# Mutating a minibinder against BolA

The target is the bacterial DNA-binding transcriptional regulator BolA.

Target sequence: MMNIDNTAAPATRMERIRSRLETALSPVECVLEDDSARHRGHAGAASGGGHYNLRIISSQFEGLRLVMRHRLVYDSVHDMMHNEIHALAIVALAPSEVA

Starting binder sequence: MLSEEEEILLASRELASRVVGIIAFLLSKKIQEEIRKRVAEIVKKGLEEGKSWEEIQDEVIGYLAKKYPYALNREHFEEIADLIADFLKKFLGQ

The two are predicted to dock like this:
Amino acid sequence: MMNIDNTAAPATRMERIRSRLETALSPVECVLEDDSARHRGHAGAASGGGHYNLRIISSQFEGLRLVMRHRLVYDSVHDMMHNEIHALAIVALAPSEVA
Amino acid sequence: MLSEEEEILLASRELASRVVGIIAFLLSKKIQEEIRKRVAEIVKKGLEEGKSWEEIQDEVIGYLAKKYPYALNREHFEEIADLIADFLKKFLGQ
């Protein structure tokens, strides 16, 4: 079925962040929270980007140091880091670490 | 001639200052000083305890990412991570 002229409603910023993480990291758990209201008044809040808390569990983190896990997350949302994600607080775990 | 303890203290302070310098434009002076002190403490204790540069890098980045995520974008993250690695490898002769 080709339906090229039928445009779905634009994905929300939260939906796009989650989709990028799911595509890149195939997580078994991806909990994303918009925390922007708590951080109003910080210098970055004036830019219009959001503040997010992320808890993500992925087998791709097995055996990786914290810096490498953060790198994988940042790379997954790289194109959004300029204007849409001002701050991203990351808890990145391997499945073996949550049993 | 500086003792090992004095060399560690001076290196820890220098690295902390350079880390703060990368993100200083985003921060009040009070927060800059808080970060400088905490990063210097992490580095100093890590070196005193014989931690690897990787372990110290993880602790510094973990501290910043947890407490001041608004100061880390991808470019600042990479610059700070590289700075810590390059600085500590040189200090440790690695």

All structures and binding effects described here are computed, and none has been measured.

## The binder's fourth helix and the loop before it

Round 1 tries L72V+F77W, and predicted affinity falls. In the starting design, binder Phe77 lies against Val67, His70, Arg71 and Tyr74 on a target helix, while binder Leu72 only grazes target Tyr74. The variant cannot be placed reliably on BolA, so its contacts are unknown. Tryptophan may fit this surface less well than a phenyl ring, but the two mutations cannot be judged separately.

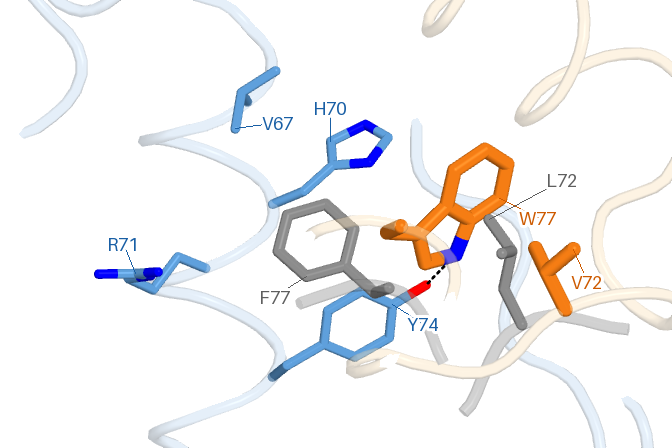
F77W and L72V beside target Val67, His70, Arg71 and Tyr74, with old side chains gray, new ones orange and target residues blue. Each close-up shows one of several predicted models, with close polar atoms joined by dashes; some don't hold up in repeat predictions, and the text doesn't count them.

## Around target Arg65 and Arg71

In round 2, E54Y+D58W+P69Y is disfavored by the calculation. Binder Asp58 originally forms a salt bridge with target Arg65 and a hydrogen bond to the backbone of target Val67. Binder Glu54 also meets that arginine, and binder Pro69 rests on target Ala89. No dependable complex emerges, plausibly because bulky aromatic rings replace the negative charges beside the arginine.

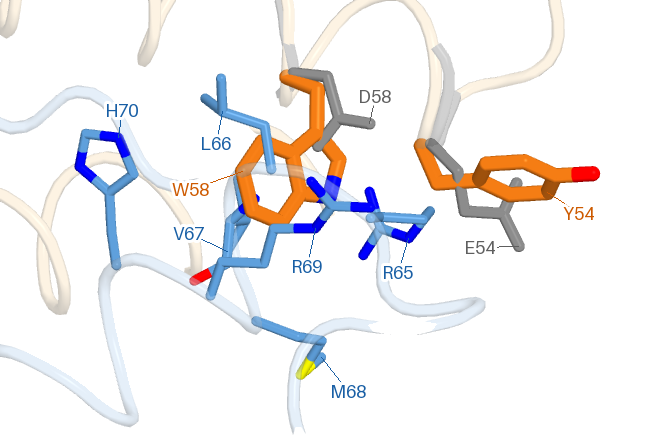
D58W and E54Y, overlaid on the earlier pose, near target Arg65, Leu66 and Val67.

Round 3, N73H+F77N+E78K, is predicted to diminish binding. Binder Asn73 has only a faint contact with target Met81, but Phe77 covers a broad patch and binder Glu78 pairs with target Arg71. Asparagine offers little nonpolar surface, and lysine would bring a positive charge toward the arginine. Either could matter, although the variant's position is too uncertain to tell.

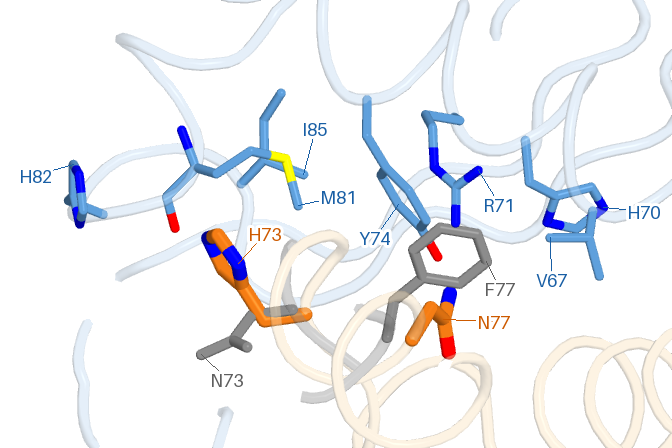
F77N and N73H, overlaid on the earlier pose, with target Val67, His70, Tyr74 and Met81.

## The binder's loop and third helix

R74T+E75D, in round 4, is predicted to be harmful. Binder Arg74 reaches across target Tyr74 and His78, hydrogen-bonding to the histidine and forming a salt bridge with target Asp75. Binder Glu75 just brushes target His82. Threonine lacks arginine's length and charge, so those interactions are probably lost without replacement, but there is no trustworthy model to confirm this.

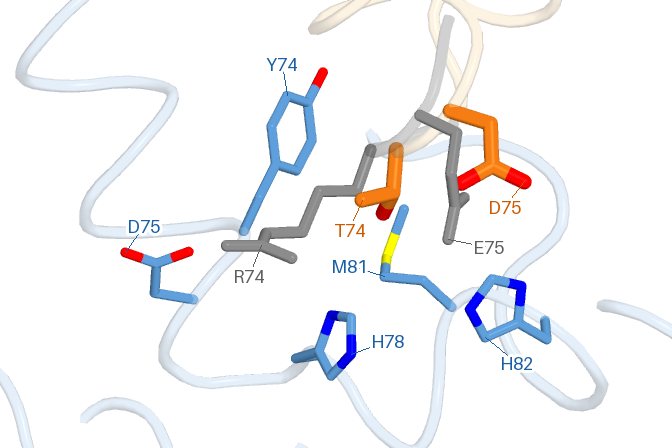
R74T and E75D near target Tyr74, Asp75, His78 and His82.

Round 5 introduces Y70N+L72N+R74N, which the calculation disfavors. Binder Tyr70 had lightly touched target His51 and Ala87, and Leu72 was similarly peripheral, while Arg74 supplied firmer contacts. Small polar side chains at all these positions would remove much of the loop's packing surface. How the altered loop meets BolA remains unresolved.

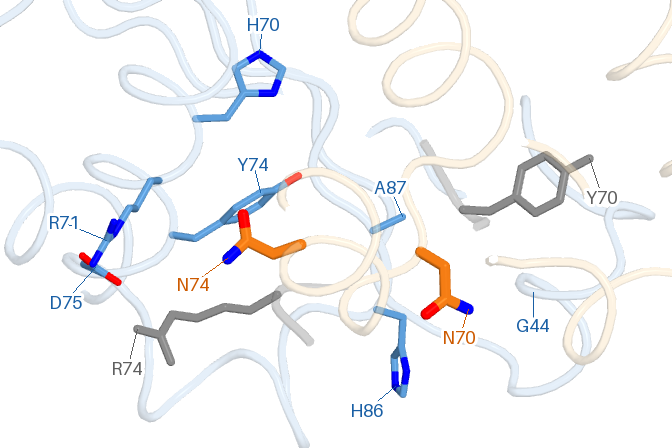
R74N and Y70N with target Tyr74, Asp75, His86 and Ala87.

With Q57L+R74T in round 6, predicted affinity falls. Binder Gln57, on the third helix, hydrogen-bonds to target Arg65 and leans on target Val67. Leucine could preserve the nonpolar contact, but its side chain cannot form hydrogen bonds. Because binder Arg74 changes too and no clear binding mode appears, the cost of Q57L alone is unknown.

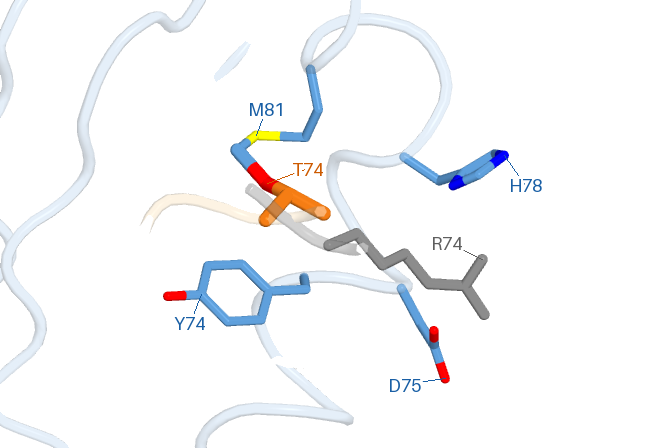
R74T beside target Tyr74, Asp75, His78 and Met81.

Round 7 tests E54N+L72V, a pair predicted to be damaging. Binder Glu54 lies against target Arg65 and makes a backbone hydrogen bond with it, which asparagine could in principle retain. Losing the nearby negative charge, or shortening binder Leu72 beside target Tyr74, may matter instead. The variant has no reliable placement, and the old contacts do not settle the question.

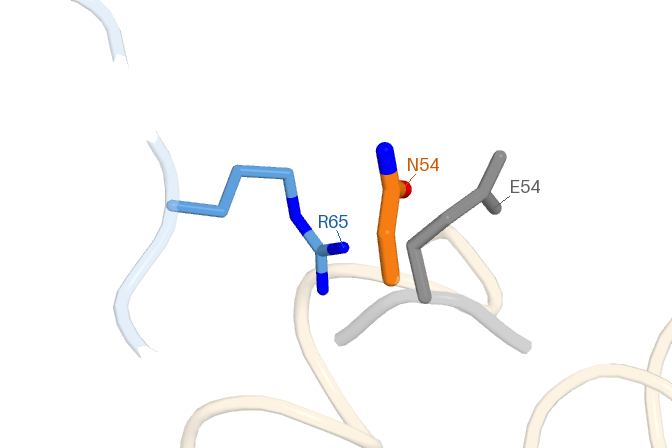
E54N next to target Arg65.

In round 8, A65I+R74S+E75S is predicted to diminish binding. Binder Ala65 sits at the edge of contact with target His70, where a branched isoleucine would need more room. The serines meanwhile shorten the side chains that faced target Asp75, His78 and His82. Crowding and lost reach are both possible, though neither can be checked in so uncertain a complex.

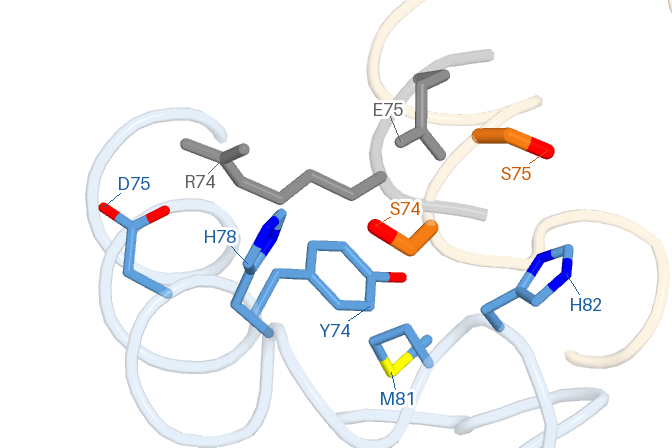
R74S and E75S near target Asp75, His78 and His82.

Round 9 brings G62I+Y70F+F77N, and the calculation disfavors it. Binder Gly62 scarcely meets target Leu66, and binder Tyr70 is only lightly engaged. Removing the Phe77 ring from the target helix is therefore the most obvious suspect, as in round 3, although no convincing pose is available. The starting sequence remains the best design so far.

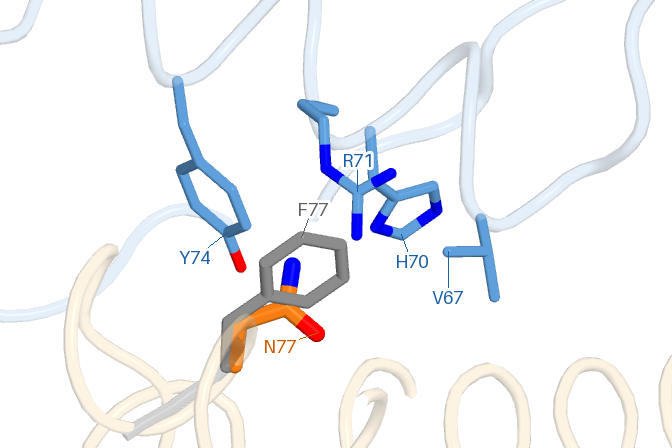
F77N, overlaid on the earlier pose, against target Val67, His70, Arg71 and Tyr74.

## The patch around target Val67

Round 10 makes E4K+A81V, and predicted affinity rises sharply. Binder Ala81 hardly reached target Val67 and Arg71, whereas Val81 packs against that valine. Binder Asp58 also gains contact with target Leu66. Valine's extra methyl groups plausibly fill out the nonpolar patch one helical turn from Phe77. Binder position 4 has no consistent target contact before or after, though an indirect contribution cannot be excluded. Both mutations are carried forward.

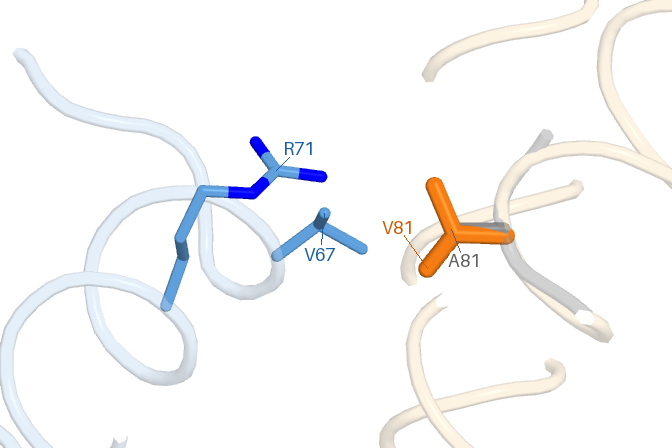
A81V beside target Val67 and Arg71.

P69I+F77Q, in round 11, is predicted to be very damaging. It replaces the rigid binder proline resting on target Ala89 and exchanges the Phe77 ring for a flexible, polar amide. The binder no longer has a well-defined position on BolA. A looser loop and poorer coverage of the target helix are both reasonable explanations, and neither mutation is kept.

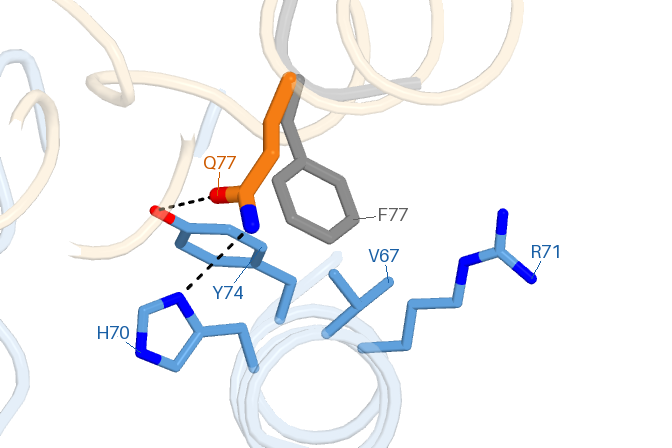
F77Q with target Val67, His70, Arg71 and Tyr74.

Round 12 tries I61W+Y70T+F77L, which is predicted to be harmful. Binder Ile61 had packed against target Leu66 and Val67. Trp61 keeps Val67, reaches target Tyr74 and hydrogen-bonds to target His70, but gives up Leu66. Binder Leu77 loses Val67 while retaining phenylalanine's other partners, and binder Thr70 settles against target Ala87, which tyrosine only skimmed. The new contacts apparently fail to repay the thinner packing around target Leu66 and Val67, and the round 10 design stays.

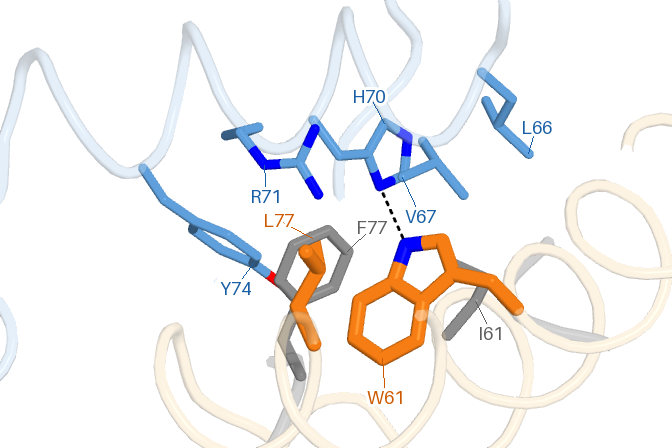
F77L and I61W among target Leu66, Val67, His70, Arg71 and Tyr74.

## The target stretch from Met81 to Ala89

In round 13, R74H+E75P+H76Y is predicted to boost binding. Binder His74 gives up arginine's salt bridge to target Asp75 and only brushes target His78, Met81 and His82. Neither Pro75 nor Tyr76 of the binder holds a steady target contact. The gain appears at unchanged binder Asn73, which now lies against target Met81 and hydrogen-bonds to the backbones of Met81 and Ile85.

The mutations may together reshape the loop, with proline restricting its backbone. Binder Arg74 is thus replaceable in this setting, although earlier variants lacking it were disfavored. All three mutations enter the best design so far.

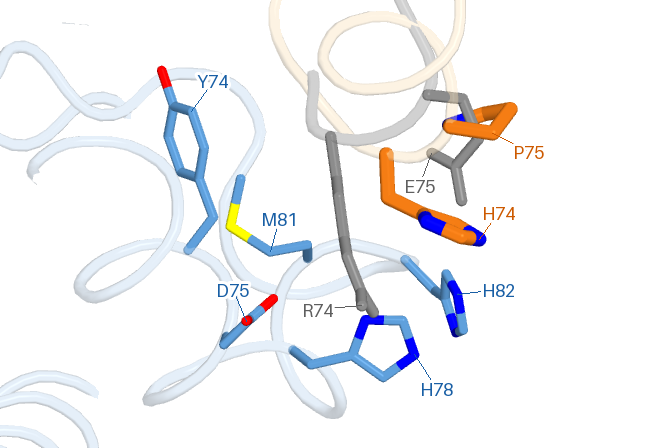
R74H and E75P near target Asp75, His78, Met81 and His82.

Round 14, A65G+Y70F, is favored by the calculation. By this stage binder Ala65 packs against target His70, and binder Tyr70 against target His42 and His86. Afterward, Gly65 merely grazes target Ala89, and Phe70 keeps the His86 contact. Removing a methyl and a hydroxyl group might let the loop sit more comfortably, but the contacts alone do not explain the gain. Both mutations are retained.

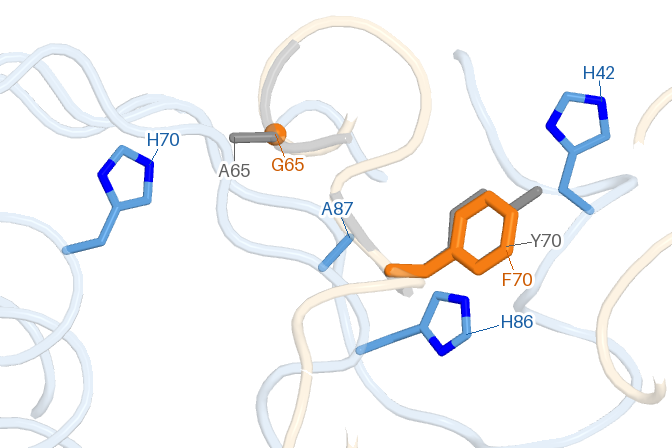
Y70F and A65G with target His42, His70, His86 and Ala87.

## Around target Arg65, Val67 and Tyr74

Round 15 applies Q57T+L72K+N73F, and predicted affinity falls steeply. In the best design so far, binder Asn73 hydrogen-bonds to the backbone at target Met81, Ile85 and His86, which a phenyl ring cannot do. Lysine adds charge where binder Leu72 now packs against target Tyr74, and threonine may be too short to reach target Arg65 as Gln57 does. With no credible pose, these possible costs cannot be separated.

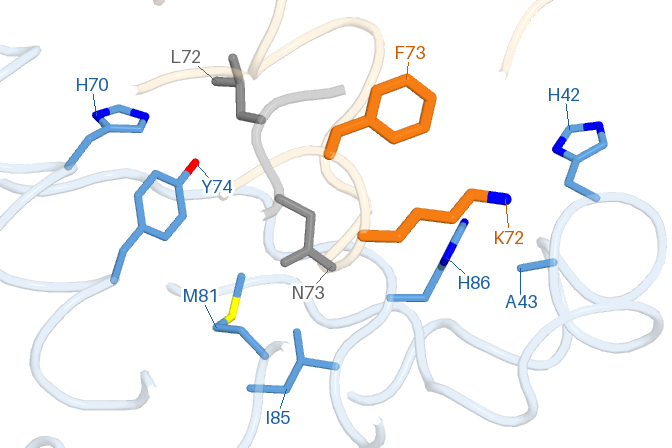
N73F and L72K, overlaid on the earlier pose, near target Tyr74, Met81, Ile85 and His86.

Q57W+V81W, in round 16, is strongly disfavored by the calculation. Binder Gln57 and Val81 both touch target Val67, and the glutamine also bonds to target Arg65. The variant finds no settled arrangement, possibly because two indole rings overcrowd this patch. The predicted gain that accompanied valine in round 10 does not mean that more bulk is always useful.

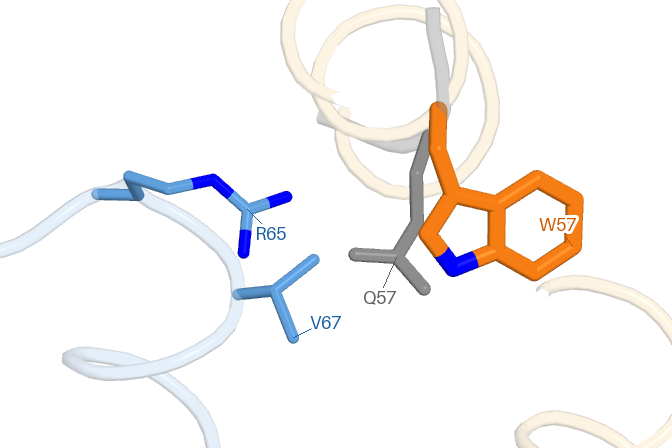
Q57W, overlaid on the earlier pose, beside target Arg65 and Val67.

In round 17, G21K+G65T+L72N is predicted to be very harmful. Asparagine would weaken the nonpolar contact between binder Leu72 and target Tyr74, while threonine adds bulk where binder Gly65 approaches target Ala89. Binder Gly21 has no regular target contact, so lysine there might act through the binder's own fold. These remain inferences, since the new complex is poorly defined.

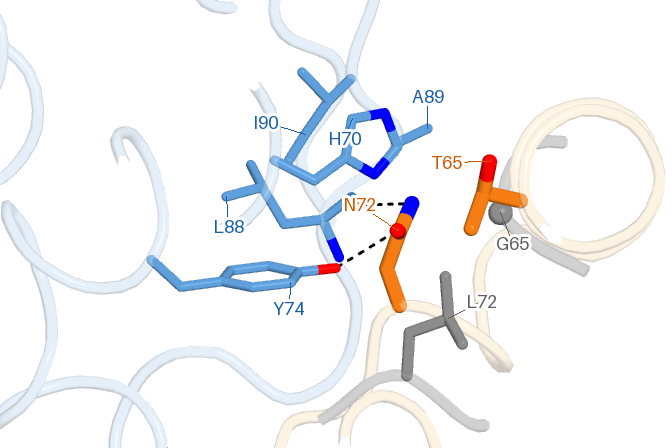
L72N and G65T near target His70, Tyr74 and Ala89.

## What BolA wants from a binder

The best design overall comes from round 14 and carries E4K+A65G+Y70F+R74H+E75P+H76Y+A81V. Its interface is modelled with confidence, and it is strongly favored over the starting design by the calculation.

Final binder sequence: MLSKEEEILLASRELASRVVGIIAFLLSKKIQEEIRKRVAEIVKKGLEEGKSWEEIQDEVIGYLGKKYPFALNHPYFEEIVDLIADFLKKFLGQ

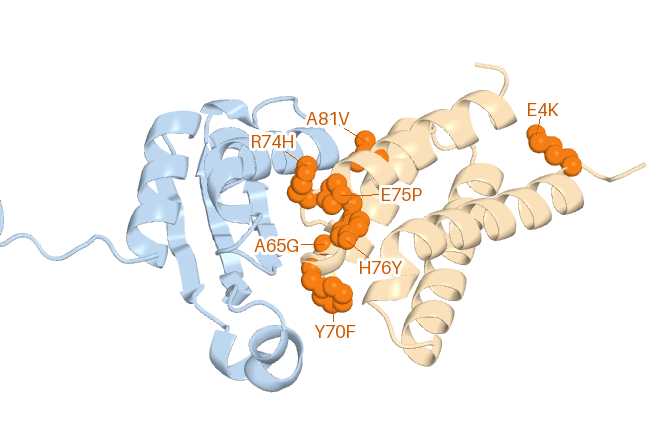
The whole final complex, with the target pale blue, the binder pale orange and side chains that differ from the start as orange spheres.

The predictions favor closely fitted nonpolar side chains along the target helix. Binder Ile61 covers target Leu66 and Val67, binder Val81 adds to that patch, and binder Phe77 spans target Val67, His70, Arg71 and Tyr74. Polar residues border this core: binder Glu54, Gln57 and Asp58 engage target Arg65, and binder Glu78 pairs with target Arg71.

In the binder's loop, the favored arrangement places the small amide of Asn73 against the target backbone at Met81, Ile85 and His86. Around it, binder Pro69 rests on target Ala87 and Ala89, Phe70 on target His86, Leu72 on target Tyr74, and His74 on target His82. Glycine is the favored design's residue at nearby binder position 65.

The predictions argue against polar replacements for binder Leu72 or Phe77, tryptophans around target Val67, and removal of the acids facing the target's arginines. Every round changes several residues together, so these preferences are better supported as combinations than as rules for single positions.